The starting design is a 67-residue helical minibinder that rests its second and third helices, and the loop between them, against its target, a 3-hydroxyisobutyrate dehydrogenase-like NAD-binding domain-containing protein.

Target sequence: MGKSRFYLGDVGNGAAMKLVVNMVMGSMMVSFSEGLLLSEKVGLDPNTLVEVISQGAISAPMFSLKGPSMVKAAYPTAFPLKHQQKDLRLALALAESVSQSIPTVAAANELYKAAKSLGLADQDFSAVIEALKAKARSSQQ

Starting binder sequence: SSEEVVREIIDVIEEIRDVLKSQGKLTPKNRGIVNFLRYLADNQEDEEDAEAMLEYLRNELRELQSQ

This is the structural model for those sequences.
Amino acid sequence: MGKSRFYLGDVGNGAAMKLVVNMVMGSMMVSFSEGLLLSEKVGLDPNTLVEVISQGAISAPMFSLKGPSMVKAAYPTAFPLKHQQKDLRLALALAESVSQSIPTVAAANELYKAAKSLGLADQDFSAVIEALKAKARSSQQ
Amino acid sequence: SSEEVVREIIDVIEEIRDVLKSQGKLTPKNRGIVNFLRYLADNQEDEEDAEAMLEYLRNELRELQSQ
Repeated sequence: MGKSRFYLGDVGNGAAMKLVVNMVMGSMMVSFSEGLLLSEKVGLDPNTLVEVISQGAISAPMFSLKGPSMVKAAYPTAFPLKHQQKDLRLALALAESVSQSIPTVAAANELYKAAKSLGLADQDFSAVIEALKAKARSSQQ
Repeated sequence: SSEEVVREIIDVIEEIRDVLKSQGKLTPKNRGIVNFLRYLADNQEDEEDAEAMLEYLRNELRELQSQ
């Protein structure tokens, strides 16, 4: 056990890179989910949002792959929500160990935790959109 | 084992790529999607979760082949 990585065990550079990539992936999914829901709320077609994003500068394979299913509220599992949530928890611990602020990831992690409480842990990580739907319902009181 | 299931996942992903290519649909966008799926396959940690991904991909392949 070297002096580095003591609090995270023997996390090497490859494992740290995976955590950093996956925390970006998880945050992107939350932002995309917010976009789909806001589009619906203001009377836009969320399928059109998926198409517009796919044709522009912020296109991403995960948006093109997941967007159509998310609009239909279907979350067939390619990457489990519980594993995305775990990666965010570990990324937050890594950031704490080097005093790096990652507040967008902290907020996203709370939504993945809420989705787990809704029973969605084994569904695709895109099911995080359901946590946002649940928050919207409770805030209307 | 999870390694054996991940190998099957990779095989299905390559078949999806080959079908897309034969249909003239292996565009840069679809090539990006294939690469994203390969990344997710590398993130599989246990056999049950990998089996869920494999089932998903087999369904996607069947749908693609029915076009």

On the binder's second helix, I33, F36, L37 and L40 cover a nonpolar patch formed by the target's M25, P61, M62, L65, A78 and F79. Binder residues Y39 and N43 hydrogen bond to target N22. In the binder's loop, Q44 hydrogen bonds to the backbone of target A78, and E45 forms a salt bridge with target K86. On the third helix, D49, A52, M53 and Y56 follow the target loop from P76 to P80.

All structures and effects here come from computational prediction, and none has been confirmed by experiment. Each round mutates the baseline, meaning the best design so far. Mutated positions always belong to the binder, and the residues they contact belong to the target.

## Round 1: I33V and N43K

As a result of I33V and N43K, predicted affinity decreases sharply. Valine, a carbon shorter than isoleucine, still reaches P61 but no longer L65. Lysine gains a salt bridge with D87 while giving up asparagine's hydrogen bond to N22 and its packing on K18. The new charge pair apparently cannot repay these losses.

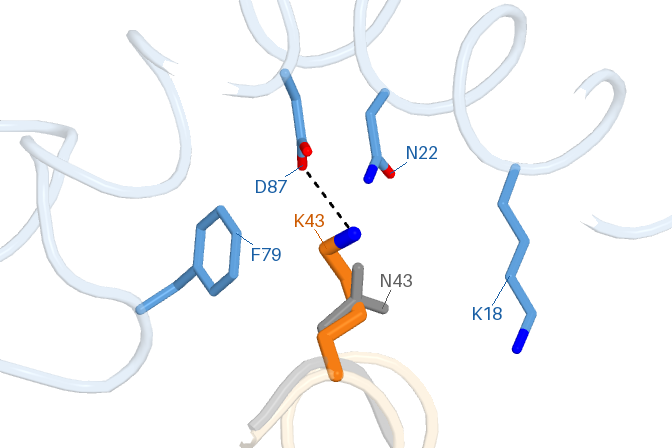
N43K near target K18, N22, F79 and D87, with the old side chain gray, the new one orange and target residues blue. The close-ups each come from a single predicted structure, whose polar contacts are dashed; a bond that most other predictions lack is treated as absent in the text.

## Round 2: K29E and N43Q

With K29E and N43Q, modelled affinity toward the target is neither gained nor lost, and the baseline stays. On the second helix, K29 only grazes S64, whereas glutamate hydrogen bonds to it. Glutamine keeps asparagine's amide and its contacts with K18, N22 and F79, which suggests that position 43 has room for the extra length.

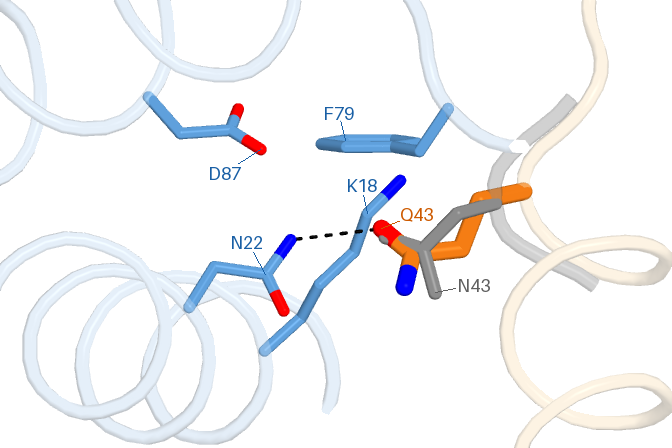
N43Q with target K18, N22, F79 and D87.

## Round 3: K29E and Y39F

Compared with the baseline, the binder carrying K29E and Y39F shows a loss of predicted affinity. E29 again bonds to S64. Without the tyrosine hydroxyl, the ring at 39 loses its hydrogen bond to N22 and packs on V21 and M25, while N43 slips away from K18. In this setting, the added nonpolar contact seems not to cover the cost.

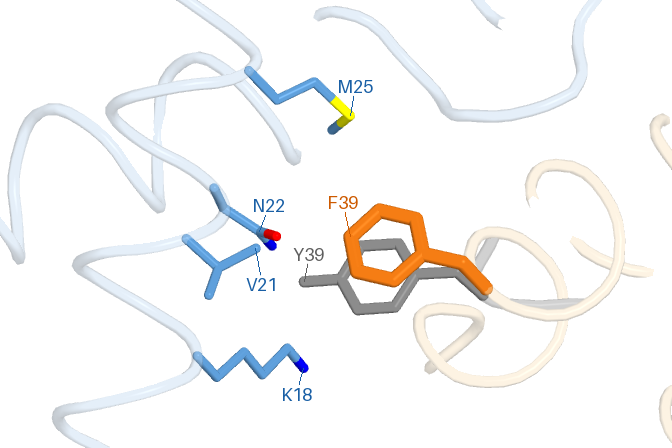
Y39F with target K18, V21, N22 and M25.

## Round 4: G32V and D46N

Following G32V and D46N, computed affinity drops steeply, and the binder has no reliable placement. In the baseline, G32 on the second helix brushes P61, and D46 in the loop brushes H83. Valine adds branched bulk and asparagine removes a charge, but these faint contacts do not explain so large an effect.

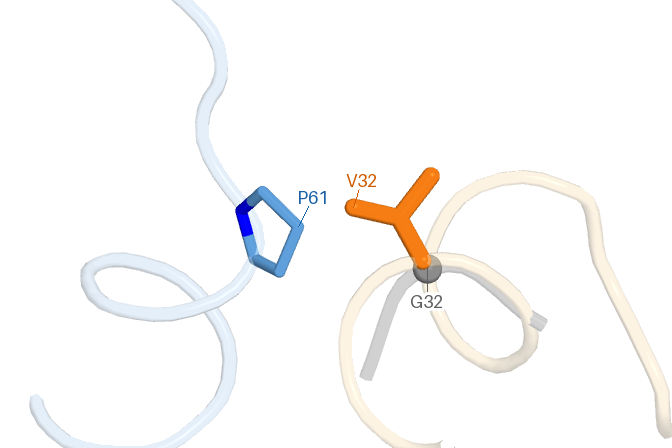
G32V beside target P61, with the variant laid onto the earlier design's pose.

## Round 5: S2L and Y39Q

As a result of S2L and Y39Q, predicted affinity toward the target is lost to a clear degree. Position 2, on the first helix, makes no lasting contact as either residue. Glutamine at 39 only skims V21, N22 and M25, where tyrosine packs and hydrogen bonds. Losing the broad aromatic surface is the likelier cause.

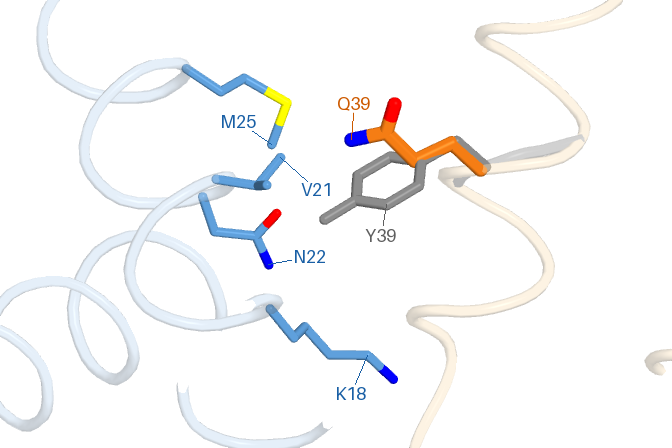
Y39Q with target K18, V21, N22 and M25.

## Round 6: I33T and Y39F

Relative to the baseline, the binder with I33T and Y39F shows a large loss of modelled affinity and no dependable pose. Threonine puts a shorter, polar side chain where isoleucine covers P61 and L65, and phenylalanine cannot hydrogen bond to N22. Since Y39F retains a pose in round 3, suspicion falls on I33T.

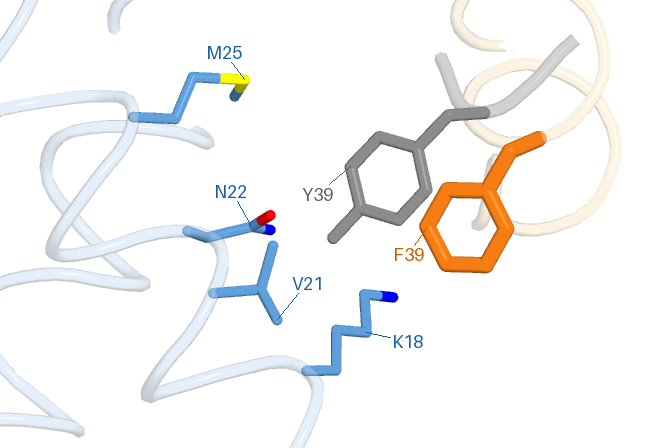
Y39F with target K18, V21, N22 and M25, the variant overlaid on the earlier design's pose.

## Round 7: F36L and Q44M

With F36L and Q44M, expected affinity falls a long way, and the model cannot place the binder with confidence. F36 spans M25, P61, M62 and L65, a surface that leucine may be too small to fill. Methionine lacks the amide through which Q44 bonds to the A78 backbone. Either loss could be responsible.

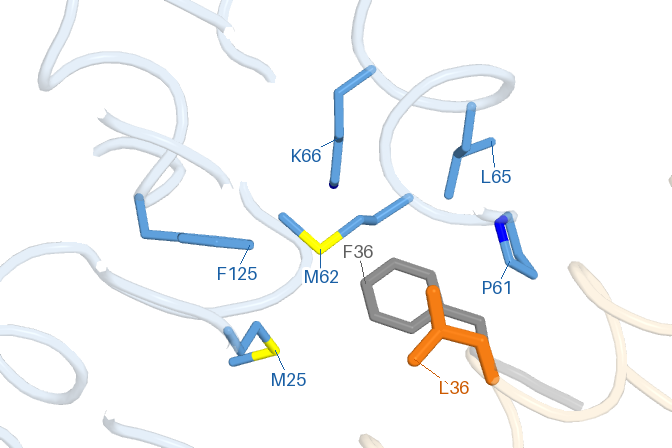
F36L among target M25, P61, M62, L65, K66 and F125, the variant superposed on the earlier design's pose.

## Round 8: F36Q and N43K

As a result of F36Q and N43K, much of the predicted affinity is lost, and the pose becomes uncertain. Glutamine would bring a polar amide into the nonpolar patch that F36 covers, and burying an amide without partners is costly. Lysine at 43 may add to the damage, since it forfeits the N22 bond in round 1.

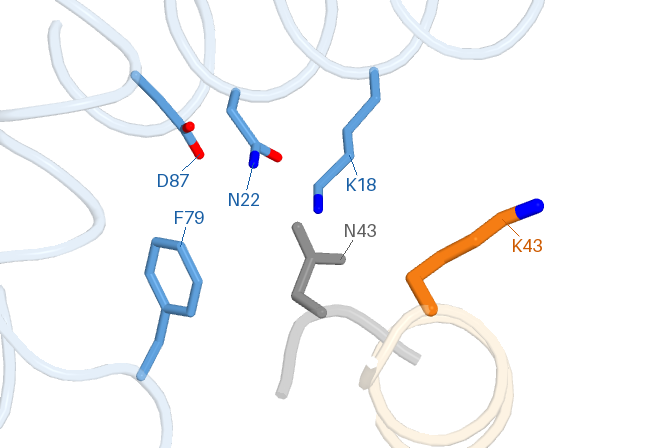
N43K with target K18, N22, F79 and D87.

## Round 9: N43Q and D49S

In comparison to the baseline, the binder carrying N43Q and D49S shows a gain in predicted affinity. Q43 keeps the N22 hydrogen bond and the packing on F79. Serine still packs on P80 but drops aspartate's salt bridge with K82 and hydrogen bond to H83, and binder D46 takes over the H83 bond.

D49 also sits near the target's negative D122, so serine may help by relieving repulsion. Round 2, where N43Q accompanies no change, hints at the same reading, though D49S is never tested alone. Both mutations enter the baseline.

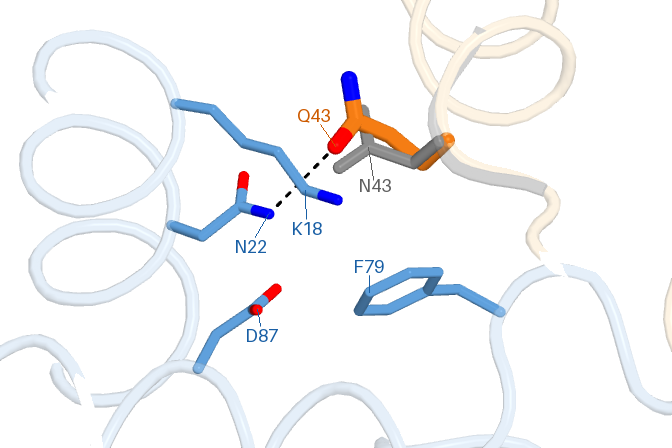
N43Q with target K18, N22, F79 and D87.

## Round 10: F36Y and E45R

After F36Y and E45R, computed affinity holds, and neither mutation is kept. Tyrosine preserves the ring's contacts and also reaches K66. Arginine trades glutamate's salt bridge with K86 for one with D87, and packs on F79 and H83, while binder D42 pairs with K18. With both charges available on the target, position 45 can plausibly use either sign.

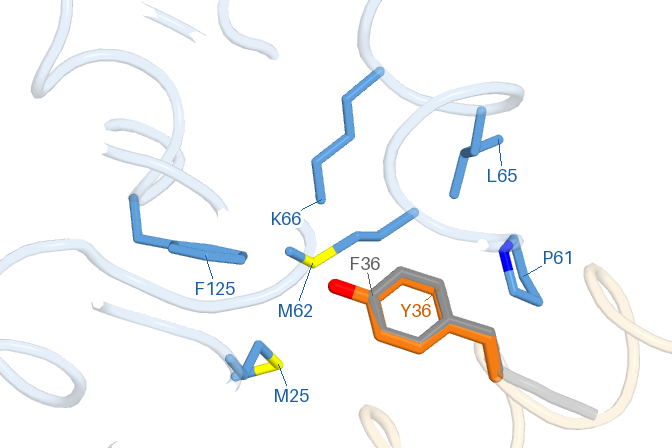
F36Y among target M25, P61, M62, L65, K66 and F125.

## Round 11: K29H and Q44Y

As a result of K29H and Q44Y, modelled affinity toward the target is greatly reduced. Histidine hardly meets S64, on which K29 packs in this baseline. Tyrosine keeps a hydrogen bond to the A78 backbone and adds packing on A78 and P80. However, binder F36, D46 and S49 lose contact with P61, H83 and P80 respectively, so the bulky ring may be displacing its neighbors.

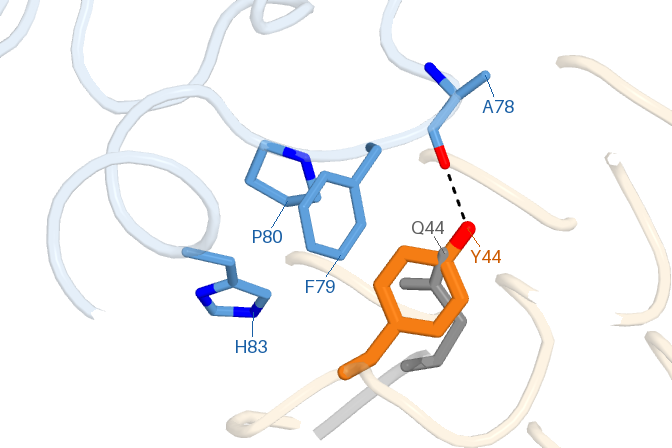
Q44Y with target A78, F79, P80 and H83.

## Round 12: F36D and Q43L

Against the baseline, the binder bearing F36D and Q43L shows a severe loss of predicted affinity, with no trustworthy pose. Aspartate would set a charge against M25, P61, M62 and L65, which cannot replace the water it must shed. Leucine cannot make Q43's hydrogen bond to N22. Both changes look unsuitable, and their effects cannot be separated.

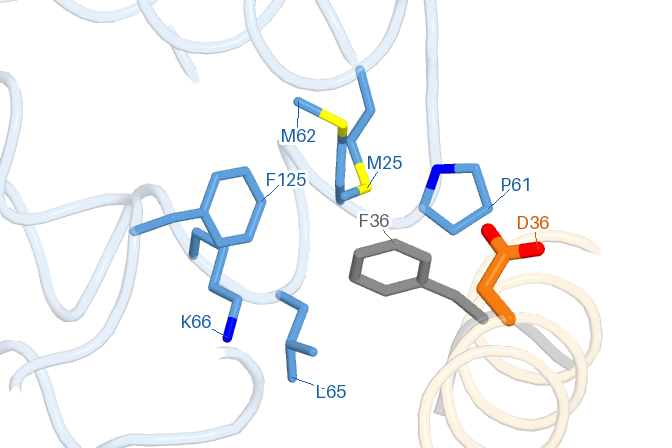
F36D among target M25, P61, M62, L65, K66 and F125, the variant laid onto the earlier design's pose.

## Round 13: Q44Y and E45H

As a result of Q44Y and E45H, expected affinity decreases steeply. Y44 again bonds to the A78 backbone and leans on P80. Histidine loses the K86 salt bridge and merely brushes K18 and H83. Binder M53 also loses its backbone hydrogen bond with T77, which suggests that changes in the loop disturb the third helix.

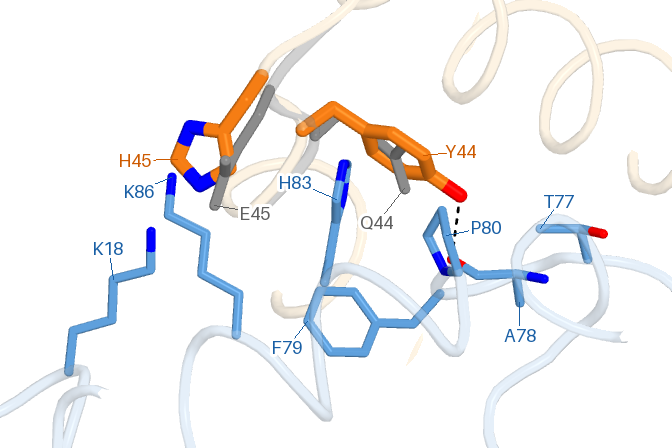
E45H and Q44Y with target K18, T77, A78, F79, P80, H83 and K86.

## Round 14: Q43F and E45D

With Q43F and E45D, a large share of the predicted affinity is lost. Phenylalanine packs on K18 but abandons N22 and F79, while aspartate retains the K86 salt bridge. The hydrogen bonds from binder D46 to H83 and binder M53 to T77 also disappear. As with lysine and leucine at 43, the missing amide is a plausible cause.

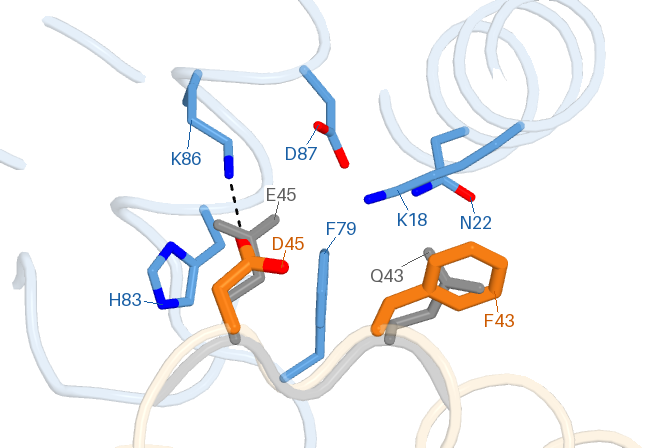
Q43F and E45D with target K18, N22, F79, H83, K86 and D87.

## Round 15: M53T and Y56M

Compared with the baseline, the binder carrying M53T and Y56M shows a loss of computed affinity. Threonine hydrogen bonds to the T77 backbone but lacks methionine's packing on A78. M56 still touches P76 and A78, though without a flat ring. Slimmer side chains may seat the third helix differently, and binder F36 and D46 do lose their contacts with P61 and H83.

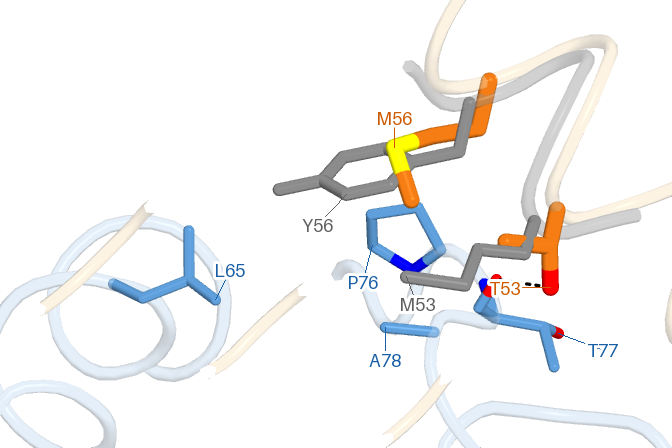
Y56M and M53T with target L65, P76, T77 and A78.

## Round 16: K29Y and A52F

Following K29Y and A52F, predicted affinity decreases. Tyrosine packs on S64 and adds a hydrogen bond to it, while phenylalanine packs on T77 as alanine does. Binder I33 loses L65, as position 33 does in round 1. The larger residues may be prying the binder off that part of the nonpolar patch.

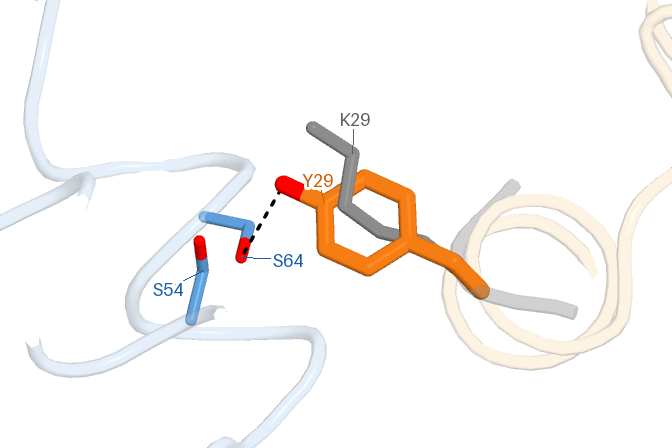
K29Y with target S54 and S64.

## Round 17: G32L and S49I

As a result of G32L and S49I, modelled affinity toward the target is heavily diminished. Leucine packs on P61, which glycine scarcely reaches, and isoleucine extends from P80 to K82. Yet binder A52 leaves T77, and D46 loses its H83 bond. The added bulk may act as a wedge, so more local contact need not mean a better fit.

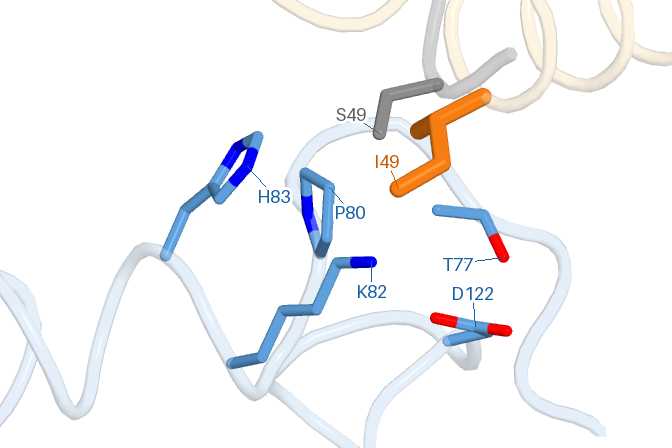
S49I with target T77, P80, K82, H83 and D122.

## Round 18: K29H and E45D

Relative to the baseline, the binder with K29H and E45D shows a loss of expected affinity. Histidine hydrogen bonds to S64, but binder I33 again loses L65. The shorter aspartate only grazes H83 and K86. It does form the K86 salt bridge in round 14, so its reach seems unreliable rather than insufficient.

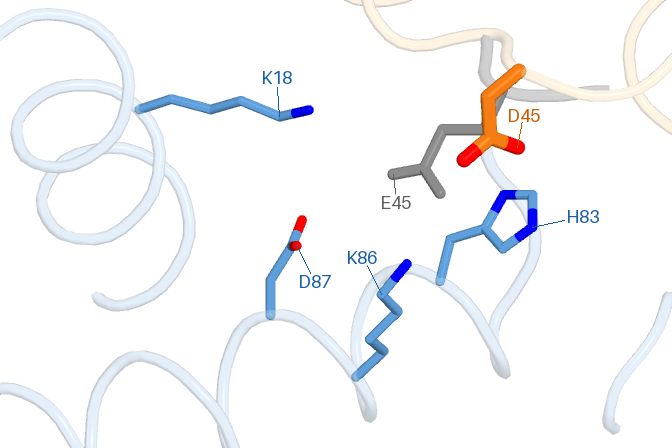
E45D with target K18, H83, K86 and D87.

## Round 19: K29E and Y39F

As a result of K29E and Y39F, predicted affinity increases, and both mutations are kept. Glutamate packs on S64 and hydrogen bonds to it. Phenylalanine gives up the N22 bond but packs on M25 as well as V21.

The same pair loses ground in round 3, before N43Q and D49S are present, so its effect depends on the surrounding sequence. Perhaps Q43 serves N22 well enough to make the tyrosine hydroxyl dispensable, although the contacts do not settle this.

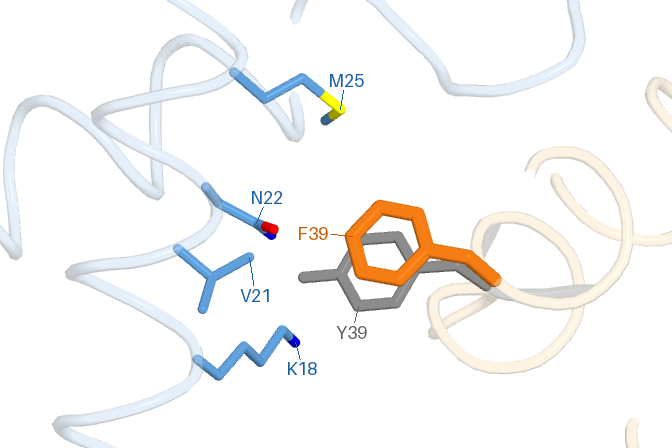
Y39F with target K18, V21, N22 and M25.

## What the target wants

The best design overall carries K29E, Y39F, N43Q and D49S. It has a confidently modelled interface and higher predicted affinity than the start.

Final binder sequence: SSEEVVREIIDVIEEIRDVLKSQGKLTPENRGIVNFLRFLADQQEDEESAEAMLEYLRNELRELQSQ

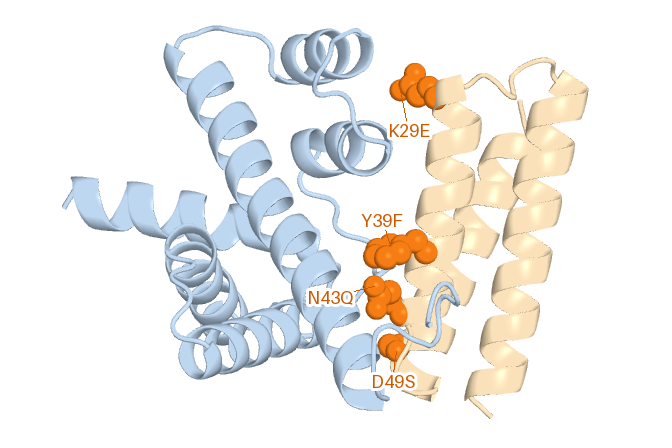
The final complex, with the target pale blue, the binder pale orange and side chains that differ from the start as orange spheres.

The predictions favor a nonpolar face on the binder's second helix: isoleucine at 33, an aromatic ring at 36, and leucines at 37 and 40, which go unvaried. Together these cover the target's M25, P61, M62, L65 and F79. Position 39 suits a ring against V21, with phenylalanine favored alongside E29, Q43 and S49.

Around that core, the predictions favor glutamate at 29 for target S64, an amide at 43 for N22, and glutamine at 44 for the A78 backbone. Position 45 suits a long charged side chain near K86 and D87. On the third helix, they favor a small neutral residue at 49, with M53 and Y56 lying along the target loop.

The changes to avoid, judging from paired mutations, are shrinking 33, removing the ring at 36 or 39, and replacing the amide at 43 or 44. Added bulk at 32, 49 or 52 also accompanies predicted losses, even when it makes new contacts.